# Antibody substitutions at the surface of RelE

Target, the bacterial addiction module toxin RelE: MLKPIIWIGSSLKDLKEFPKEVQREFGYALCQAQMNKKHHRTNPLKGFDGVMEIVSDYDKDTYRGIYTYKLGVNIYVLHTFKKKSKKGIKTPKEEIEVIKQRLKRAKEIAEGK

Starting antibody Fv, heavy-chain and light-chain variable domains: VH: EVQLVESGGGLVQPGGSLRLSCAASGLTLSKNLIRWVRQAPGKGLEWVSLIWQDLLIFYADSVKGRFIISRHNSKNILYLQMNSLRAEDTAVYFCARAYSRNAMDVWGQGTAVTVSA VL: DIQLTQSPSFLSASVGDRVTITCRASQGISDDPAWYQQKPGRAPKLLIYAASNLLSGVPSRFSGSGSGTVFTLTISSLQPEDFATYYCQQGLEFTLTFGQGTKLEIK

Co-folded model of the target and the binder:
């Protein structure tokens, strides 16, 4: 049975602005997550428990998708964003704060608030 | 009760167009992975198309470029726009909801499409 | 494309018989296969998903097994309502393929 996906904030809208190839790769990864499977381009997000990062490289740019799988029966997509530079491997502070804020919101939804 | 109901089938000439509808009740199409599957008279099942979250849209090679799957979220209706129809498109067309990634547990009754001169 | 070949294509059997239908894939499909029953003029009905999981409400005389490239559907004691056409199906990477079908008739 497929776990439902809940898109937090602008995560879906932002993803739809990415190249179609990136959208497709994120779609594959998220659909596999609904089936309790790990896509090969996903890794645990350091500093977070139960949070995964999808990484997609396209035309010199890197795109990231952040989701959680540990909040009840749902997959929550917290954030999707484009990374400015290939040389930087660290997620910018601004994106981390968005993830923290939306994780809090996802926890509220999972608790029925 | 979960139900899918197809409509819009009929007789059409080769080269013509037809739009099939799949109306859903008891489930939300935009939260499900939905497929079109067809069956030619006396033949087996053939997958046609799928839609998931408007992010994954796939077509069988035999219909790619001619068929367009889409969904109207507020009406909870799935569409299959079929263009440049050929005799080999003659079939009963089903819409179906995924139970797992691949397996489909809810099917409509089907709608018949006949393409003949 | 992954091709699925069912054997036999046609099977004649008696009520109470044990029946086995085989599905062979042109390449490995893991534990992905599903099995469907279809009666004339009706939509397919899901029996088995993920190779061996019985859908709720399907009689326990139906079972599925196998891995890799060979999968089987078994009916342990055939009943009159089991006469139908059976299809295996795979969907690795979301594109689906069906076997050509096995028609099961009463002897």
């Amino acid at each position: 049975m497929l776990k439902p996906i809940i898109w937090i904030g602008s995560s879906l809208k932002d993803l739809k602005e990415f190249p179609k190839e990136v959208q497709r790769e994120f779609g594959y990864a998220l659909c596999q997550a609904q089936m309790n499977k790990k896509h090969h381009r996903t890794n645990p997000l350091k500093g977070f428990d139960g949070v995964m990062e999808i990484v997609s490289d396209y035309d010199k740019d890197t795109y990231r998708g952040i989701y959680t799988y540990k909040l009840g029966v749902n997959i929550y997509v917290l954030h999707t964003f484009k990374k400015k530079s290939k040389k930087g491997i660290k997620t910018p502070k601004e994106e981390i704060e968005v993830i923290k804020q939306r994780l809090k919101r996802a926890k509220e939804i999972a608790e029925g608030k | 009760e979960v139900q899918l109901v197809e409509s819009g089938g009929g007789l059409v000439q080769p080269g013509g167009s037809l739009r099939l509808s799949c109306a859903a009740s008891g489930l939300t199409l935009s939260k499900n992975l939905i497929r079109w599957v067809r069956q030619a008279p006396g033949k087996g099942l053939e997958w046609v198309s799928l839609i998931w979250q408007d992010l994954l849209i796939f077509y069988a090679d035999s219909v790619k470029g001619r068929f367009i799957i889409s969904r109207h979220n507020s009406k909870n209706i799935l569409y299959l726009q079929m263009n440049s129809l050929r005799a080999e498109d003659t079939a009963v067309y089903f819409c179906a909801r995924a139970y797992s990634r691949n397996a489909m547990d809810v099917w409509g009754q089907g709608t018949a499409v006949t393409v003949s001169a | 494309d992954i091709q699925l070949t069912q054997s036999p294509s046609f099977l004649s059997a008696s009520v109470g018989d044990r029946v086995t239908i085989t599905c062979r894939a042109s390449q490995g499909i893991s534990d992905d296969p599903a099995w469907y029953q279809q009666k004339p003029g009706r939509a397919p009905k899901l029996l088995i998903y993920a190779a061996s999981n019985l859908l709720s409400g399907v009689p326990s005389r139906f079972s599925g097994s196998g891995s890799g490239t060979v999968f089987t559907l078994t009916i342990s004691s055939l009943q009159p309502e089991d006469f139908a056409t059976y299809y295996c199906q795979q969907g690795l990477e979301f594109t689906l393929t069906f076997g050509q079908g096995t028609k099961l008739e009463i002897k």

The site spans RelE's helical residues from Leu15 to Met35, strand residues Ile5 and Trp7, and loop residues Leu2, Pro4, Asn36 and Lys37. Numbering is sequential along each chain. All structures and effects on binding come from computation, not experiment. Each trial modifies the reference, the best design so far.

## Trial 1: light-chain Glu93→Arg

This CDR-L3 charge reversal is predicted to be tolerated. Glutamate only grazes target Tyr28, and arginine, in a shifted pose, grazes Tyr28 and Arg24. Neither engages firmly, which may explain the indifference. The starting design remains the reference.

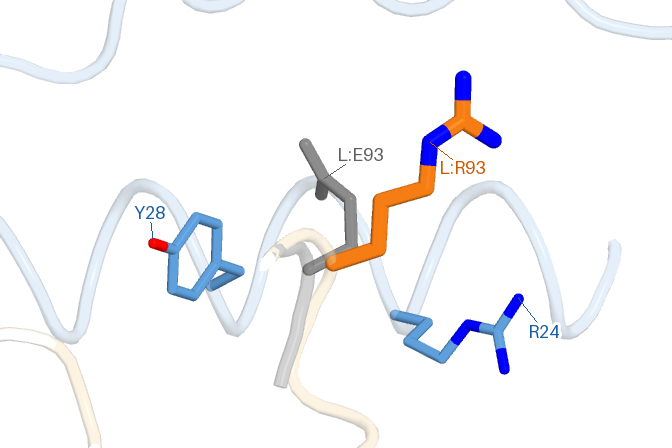
Light-chain Glu93→Arg near target Arg24 and Tyr28, with the old side chain gray, the new orange and the target blue. Each close-up shows one of several predicted models, with close polar atoms joined by dashes; the discussion ignores those that don't recur across predictions.

## Trial 2: heavy-chain Lys31→Tyr and Gln53→Leu

The pair is predicted to be harmless. In CDR-H1, tyrosine brushes target Gln34 where lysine had no steady partner. In CDR-H2, leucine turns a glancing contact with target Trp7 into packing, but without a clear benefit. Neither is kept.

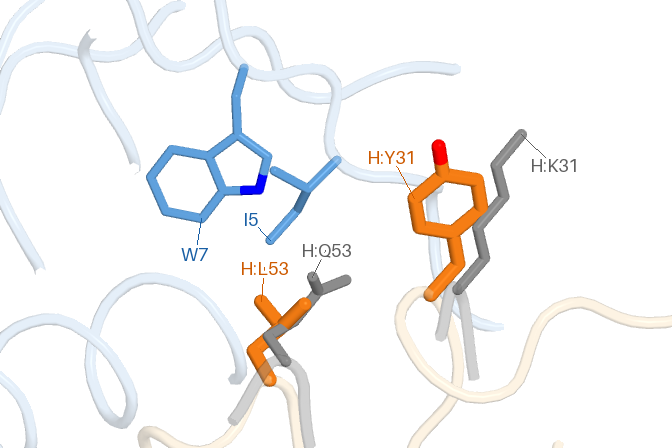
Heavy-chain Lys31→Tyr and Gln53→Leu with target Ile5 and Trp7.

## Trial 3: light-chain Phe94→Lys

Little change in binding is expected. The CDR-L3 phenylalanine rests against target Tyr28 and Cys31, while lysine retains only Tyr28. Its aliphatic stem may stand in adequately for the ring. The reference is unchanged.

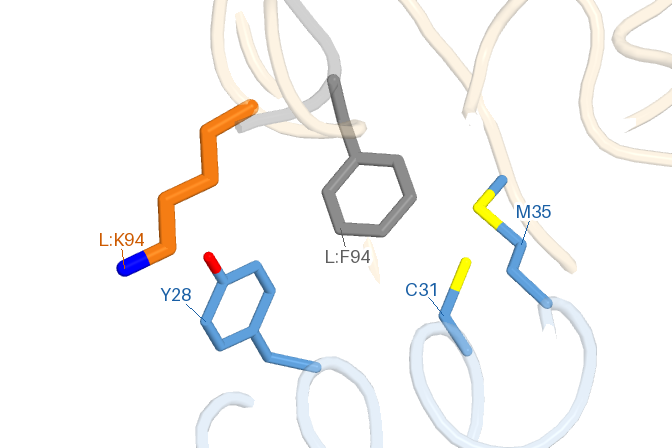
Light-chain Phe94→Lys beside target Tyr28, Cys31 and Met35.

## Trial 4: heavy-chain Leu55→Glu and light-chain Phe94→Val

A large predicted loss rules out this pair. Originally, heavy-chain Leu55 in CDR-H2 meets target Trp7, and light-chain Phe94 meets Tyr28 and Cys31. The variant cannot be placed reliably. A carboxylate in a hydrophobic contact is a plausible cause, though the shorter valine may contribute.

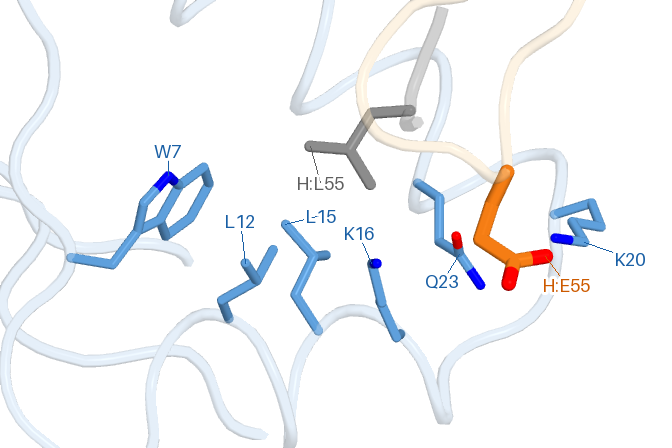
Heavy-chain Leu55→Glu, overlaid on the reference pose near target Trp7, Leu15 and Lys16.

## Trial 5: heavy-chain Ser100→Leu

This substitution is predicted to be advantageous. The CDR-H3 serine scarcely reaches target Leu2, whereas leucine settles against Met35. The larger, nonpolar side chain probably helps by covering the hydrophobic methionine. This design becomes the reference.

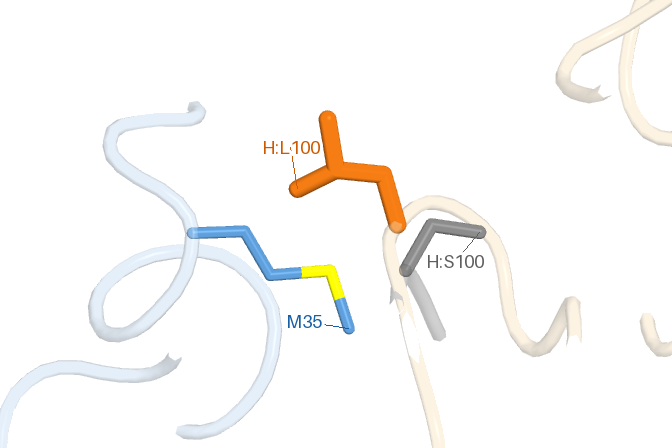
Heavy-chain Ser100→Leu beside target Met35.

## Trial 6: heavy-chain Trp52→Ile and Leu100→Pro, light-chain Gly91→Ala and Phe94→Leu

Together these are expected to hurt badly and are discarded. In the reference, heavy-chain Trp52 of CDR-H2 covers target Ile5, Trp7, Gly27 and Leu30 and hydrogen-bonds to Gln34. Isoleucine lacks both that breadth and a side-chain donor. The other substitutions alter residues at target Met35 and around Tyr28, and no dependable pose emerges to separate their effects.

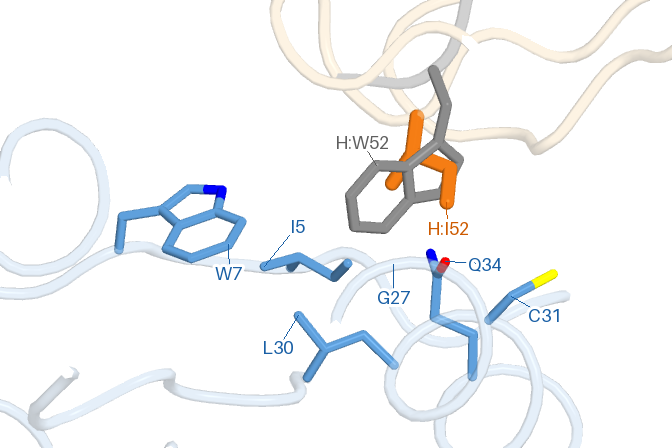
Heavy-chain Trp52→Ile among target Ile5, Trp7, Gly27, Leu30 and Gln34.

## Trial 7: heavy-chain Trp52→Tyr

Even alone, this conservative exchange is predicted to be severely damaging. No trustworthy pose remains. Tyrosine is aromatic and can donate a hydrogen bond, but its single ring presumably cannot bridge the target's strand and helix as the indole does. Tryptophan stays.

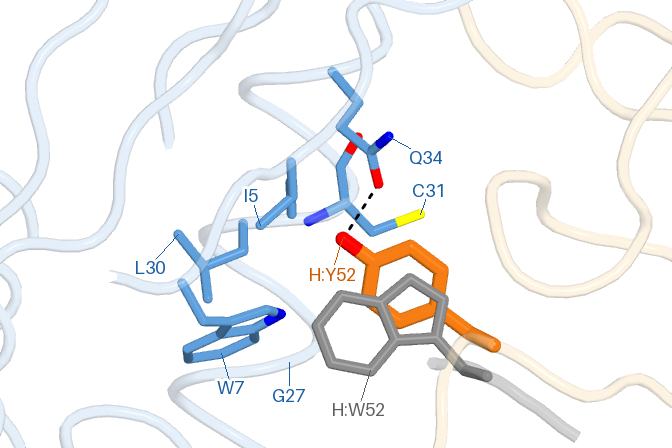
Heavy-chain Trp52→Tyr near target Ile5, Trp7, Leu30 and Gln34.

## Trial 8: heavy-chain Trp52→Tyr and light-chain Phe94→Met

The result is a predicted loss. In a shifted pose, tyrosine keeps the bond to target Gln34 and packs along the helix, but gives up Ile5, Trp7 and Leu30. Methionine retains target Tyr28 and Cys31 while losing Gly27. New CDR-H3 contacts with target Met35 apparently do not compensate, and the reference stands.

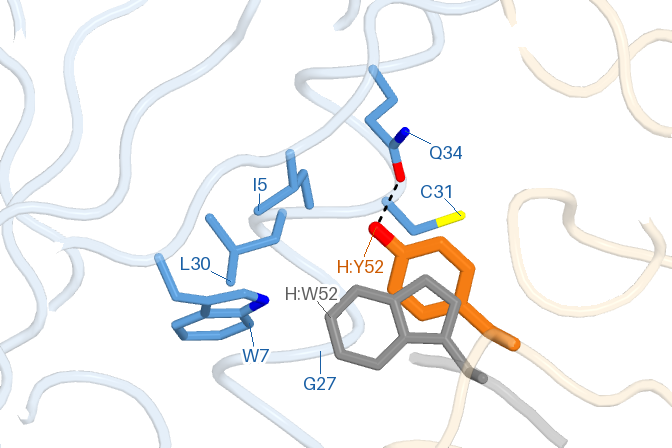
Heavy-chain Trp52→Tyr with target Ile5, Gly27, Cys31 and Gln34.

## Trial 9: heavy-chain Lys31→Trp, Leu33→Asn and Trp52→Gln, light-chain Phe94→Leu

This set is predicted to be very harmful and is dropped. The two CDR-H1 residues previously made only faint contacts, with target Leu2 and Cys31, and the variant's placement is uncertain. Losing heavy-chain Trp52 may be explanation enough, although the substitutions are not separated.

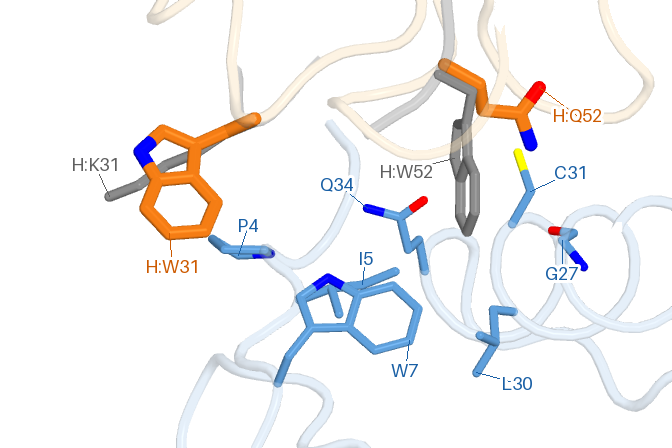
Heavy-chain Trp52→Gln and Lys31→Trp, overlaid on the reference pose near target Pro4, Ile5 and Gln34.

## Trial 10: heavy-chain Lys31→Asn, Arg101→Tyr and Asn102→Gly, light-chain Ser30→Gly

The combination brings a predicted gain and becomes the reference. In CDR-H3, arginine lay against the like-charged target Lys37. Tyrosine removes that likely repulsion, packs against Asn36 and Lys37, hydrogen-bonds to Asn36 and pairs backbones with Met35.

Heavy-chain Asn31 now meets target Pro4 and makes a backbone hydrogen bond to Gln34. Heavy-chain Gly102 only skims target Met35, and light-chain Gly30 in CDR-L1 has no steady partner. The pose also shifts, and heavy-chain Asp54 gains a salt bridge to target Lys16. No single substitution can claim the credit.

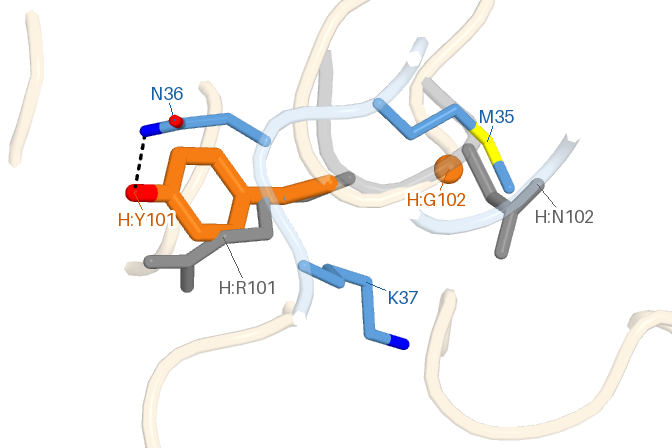
Heavy-chain Arg101→Tyr and Asn102→Gly beside target Met35, Asn36 and Lys37.

## Trial 11: heavy-chain Phe58→Asp, Leu100→Ser and Gly102→Asn, light-chain Leu92→Glu

These substitutions are expected to hurt and are not kept. The CDR-H2 aspartate gains a salt bridge to target Arg24, but serine surrenders leucine's packing against Leu2 and Met35. Light-chain position 92 loses its backbone bond to target Lys37, and heavy-chain Tyr101 its bonds to Met35 and Asn36. The new ion pair seems insufficient to offset these losses.

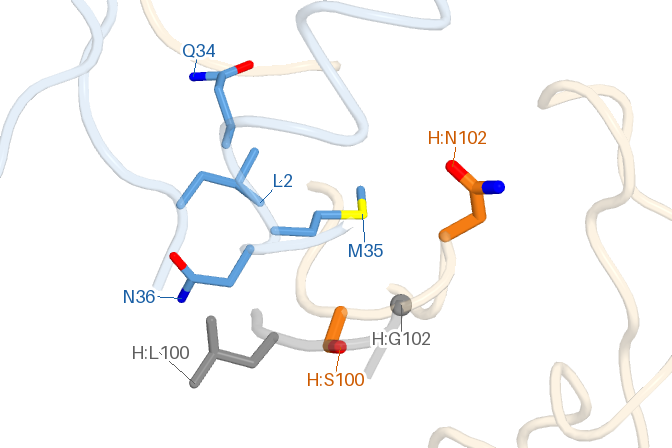
Heavy-chain Leu100→Ser and Gly102→Asn near target Leu2, Met35 and Asn36.

## Trial 12: heavy-chain Trp52→Tyr, Ala98→Thr, Tyr101→Phe and Gly102→Asn

A predicted loss leaves the reference in place. Heavy-chain Tyr52 hydrogen-bonds to target Gln34 and the Cys31 backbone, yet again misses Ile5. Phenylalanine, lacking tyrosine's hydroxyl, loses the bonds to target Asn36 and Met35 and merely brushes the site. Both changes could outweigh threonine's added packing from CDR-H3 against target Met35.

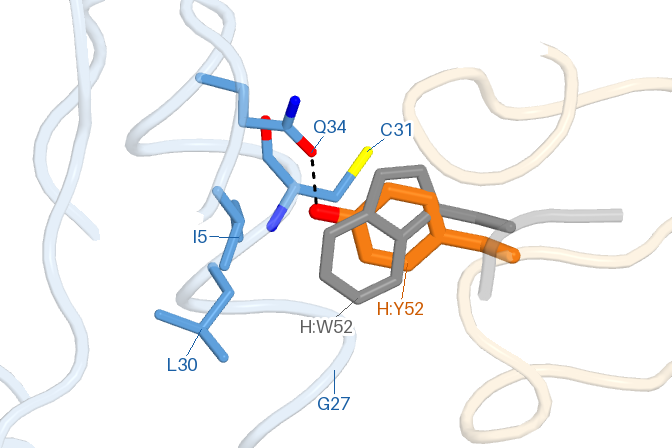
Heavy-chain Trp52→Tyr among target Ile5, Leu30, Cys31 and Gln34.

## Trial 13: light-chain Phe94→Met

The exchange is predicted to be tolerated, though it is not adopted. Methionine keeps target Tyr28 and Cys31 but releases Gln32 and Met35, suggesting those contacts are dispensable. It also points to heavy-chain Trp52→Tyr as the likelier liability in trial 8.

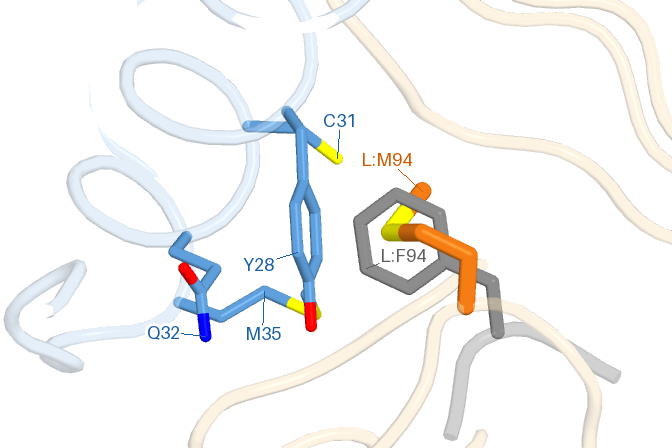
Light-chain Phe94→Met beside target Tyr28, Cys31, Gln32 and Met35.

## Trial 14: heavy-chain Trp52→Tyr and Asp54→Asn

This pair is predicted to be strongly damaging and is rejected. Tyrosine loses target Ile5 and Leu30, while the neutral asparagine in CDR-H2 forfeits the salt bridge to Lys16. Neighbouring packing also recedes. The charge may matter, but its effect is not isolated.

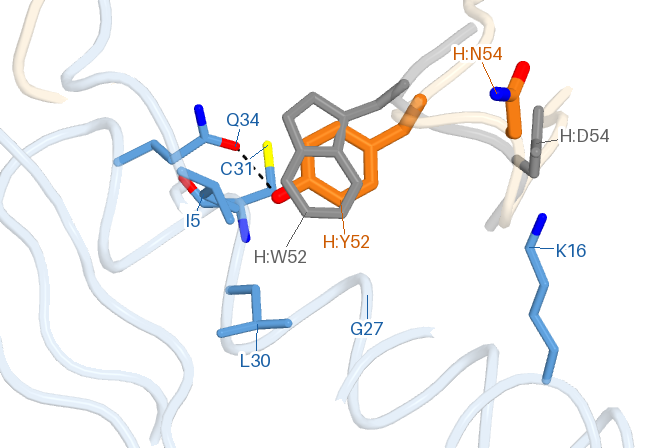
Heavy-chain Trp52→Tyr and Asp54→Asn with target Ile5, Lys16 and Gln34.

## Trial 15: heavy-chain Asn31→Gly, Gln53→Leu, Leu55→Tyr and Tyr99→Phe

The set is predicted to be harmful, so the reference holds. Glycine trades target Pro4 and Gln34 for a backbone bond to Leu2. Leucine gains packing against target Ile5, and the CDR-H3 phenylalanine remains peripheral. Tyrosine keeps target Trp7 and reaches Leu12, but leaves Leu15, Lys16 and Gly27. Its bulk may drive the accompanying pose shift and loss of the Lys16 salt bridge.

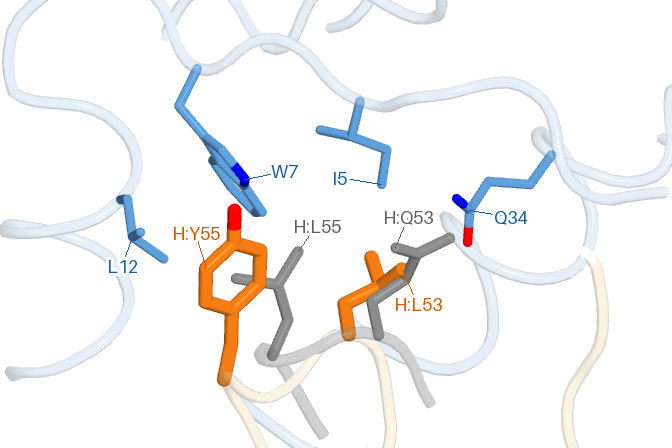
Heavy-chain Leu55→Tyr and Gln53→Leu near target Ile5, Trp7 and Leu12.

## Trial 16: heavy-chain Gln53→Met and light-chain Phe94→Tyr

The pair is expected to help and becomes the reference. Flexible, nonpolar methionine lies against target Ile5 and Trp7, which glutamine only grazed, and heavy-chain Asn31 adds a hydrogen bond to Gln34. Tyrosine narrows its packing to target Tyr28. The contacts favor methionine as the explanation, but neither substitution is tested alone.

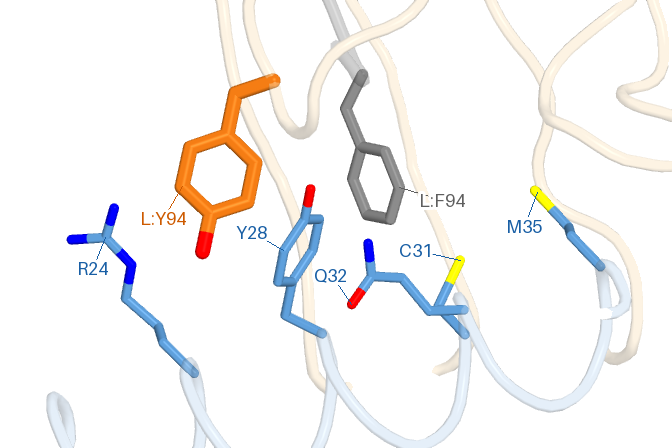
Light-chain Phe94→Tyr beside target Arg24, Tyr28 and Cys31.

## Trial 17: heavy-chain Asn31→Lys, Met53→Gln and Tyr101→Gly, light-chain Glu93→Lys

The outcome is a large predicted loss, and the set is discarded. Heavy-chain Lys31 abandons target Pro4, Ile5 and Gln34, and glutamine loosens the strand packing. Glycine preserves the backbone bond to target Met35 but loses Asn36 and Lys37. Light-chain Lys93 gives up packing and a backbone bond at target Tyr28. The damage is probably shared.

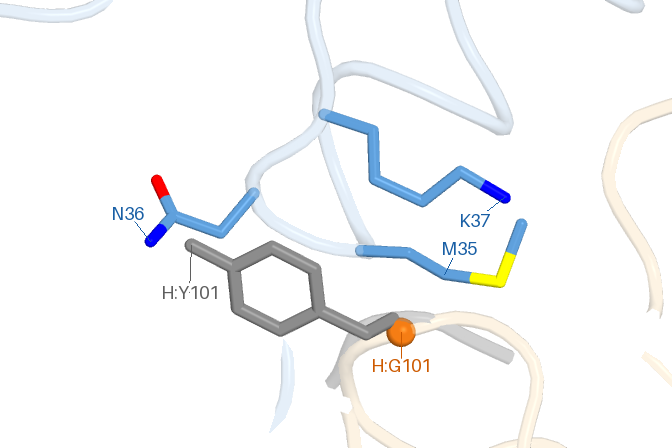
Heavy-chain Tyr101→Gly beside target Met35, Asn36 and Lys37.

## What RelE wants from a binder

The best design, from trial 16, combines the substitutions of trials 5, 10 and 16. It is predicted to bind far better than the start, with moderate confidence in the modelled interface.

Final sequence: VH: EVQLVESGGGLVQPGGSLRLSCAASGLTLSNNLIRWVRQAPGKGLEWVSLIWMDLLIFYADSVKGRFIISRHNSKNILYLQMNSLRAEDTAVYFCARAYLYGAMDVWGQGTAVTVSA VL: DIQLTQSPSFLSASVGDRVTITCRASQGIGDDPAWYQQKPGRAPKLLIYAASNLLSGVPSRFSGSGSGTVFTLTISSLQPEDFATYYCQQGLEYTLTFGQGTKLEIK

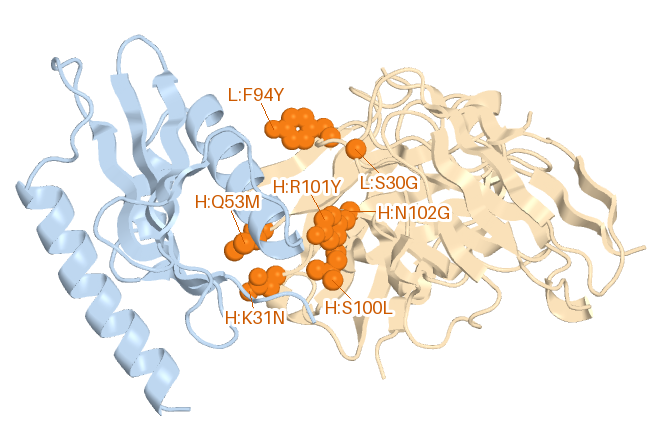
The final complex, with RelE pale blue, the antibody pale orange and side chains that differ from the start as orange spheres.

The predictions favor heavy-chain Trp52 as the anchor, spanning target Ile5 and the helix while hydrogen-bonding to Gln34. Nonpolar heavy-chain Met53 and Leu55 cover the strand around target Trp7, and heavy-chain Leu100 covers Met35. With less certainty, since they arrive together, the predictions favor small, polar heavy-chain Asn31 near target Gln34 and uncharged, hydrogen-bonding heavy-chain Tyr101 at Asn36 and Lys37. Light-chain position 94 accepts varied long or aromatic side chains against target Tyr28.

Above all, the predictions argue against replacing heavy-chain Trp52, even with tyrosine. Combined substitutions also caution against shrinking heavy-chain positions 100 or 101, neutralizing heavy-chain Asp54 near target Lys16, and putting an acid or a bulky ring at heavy-chain position 55.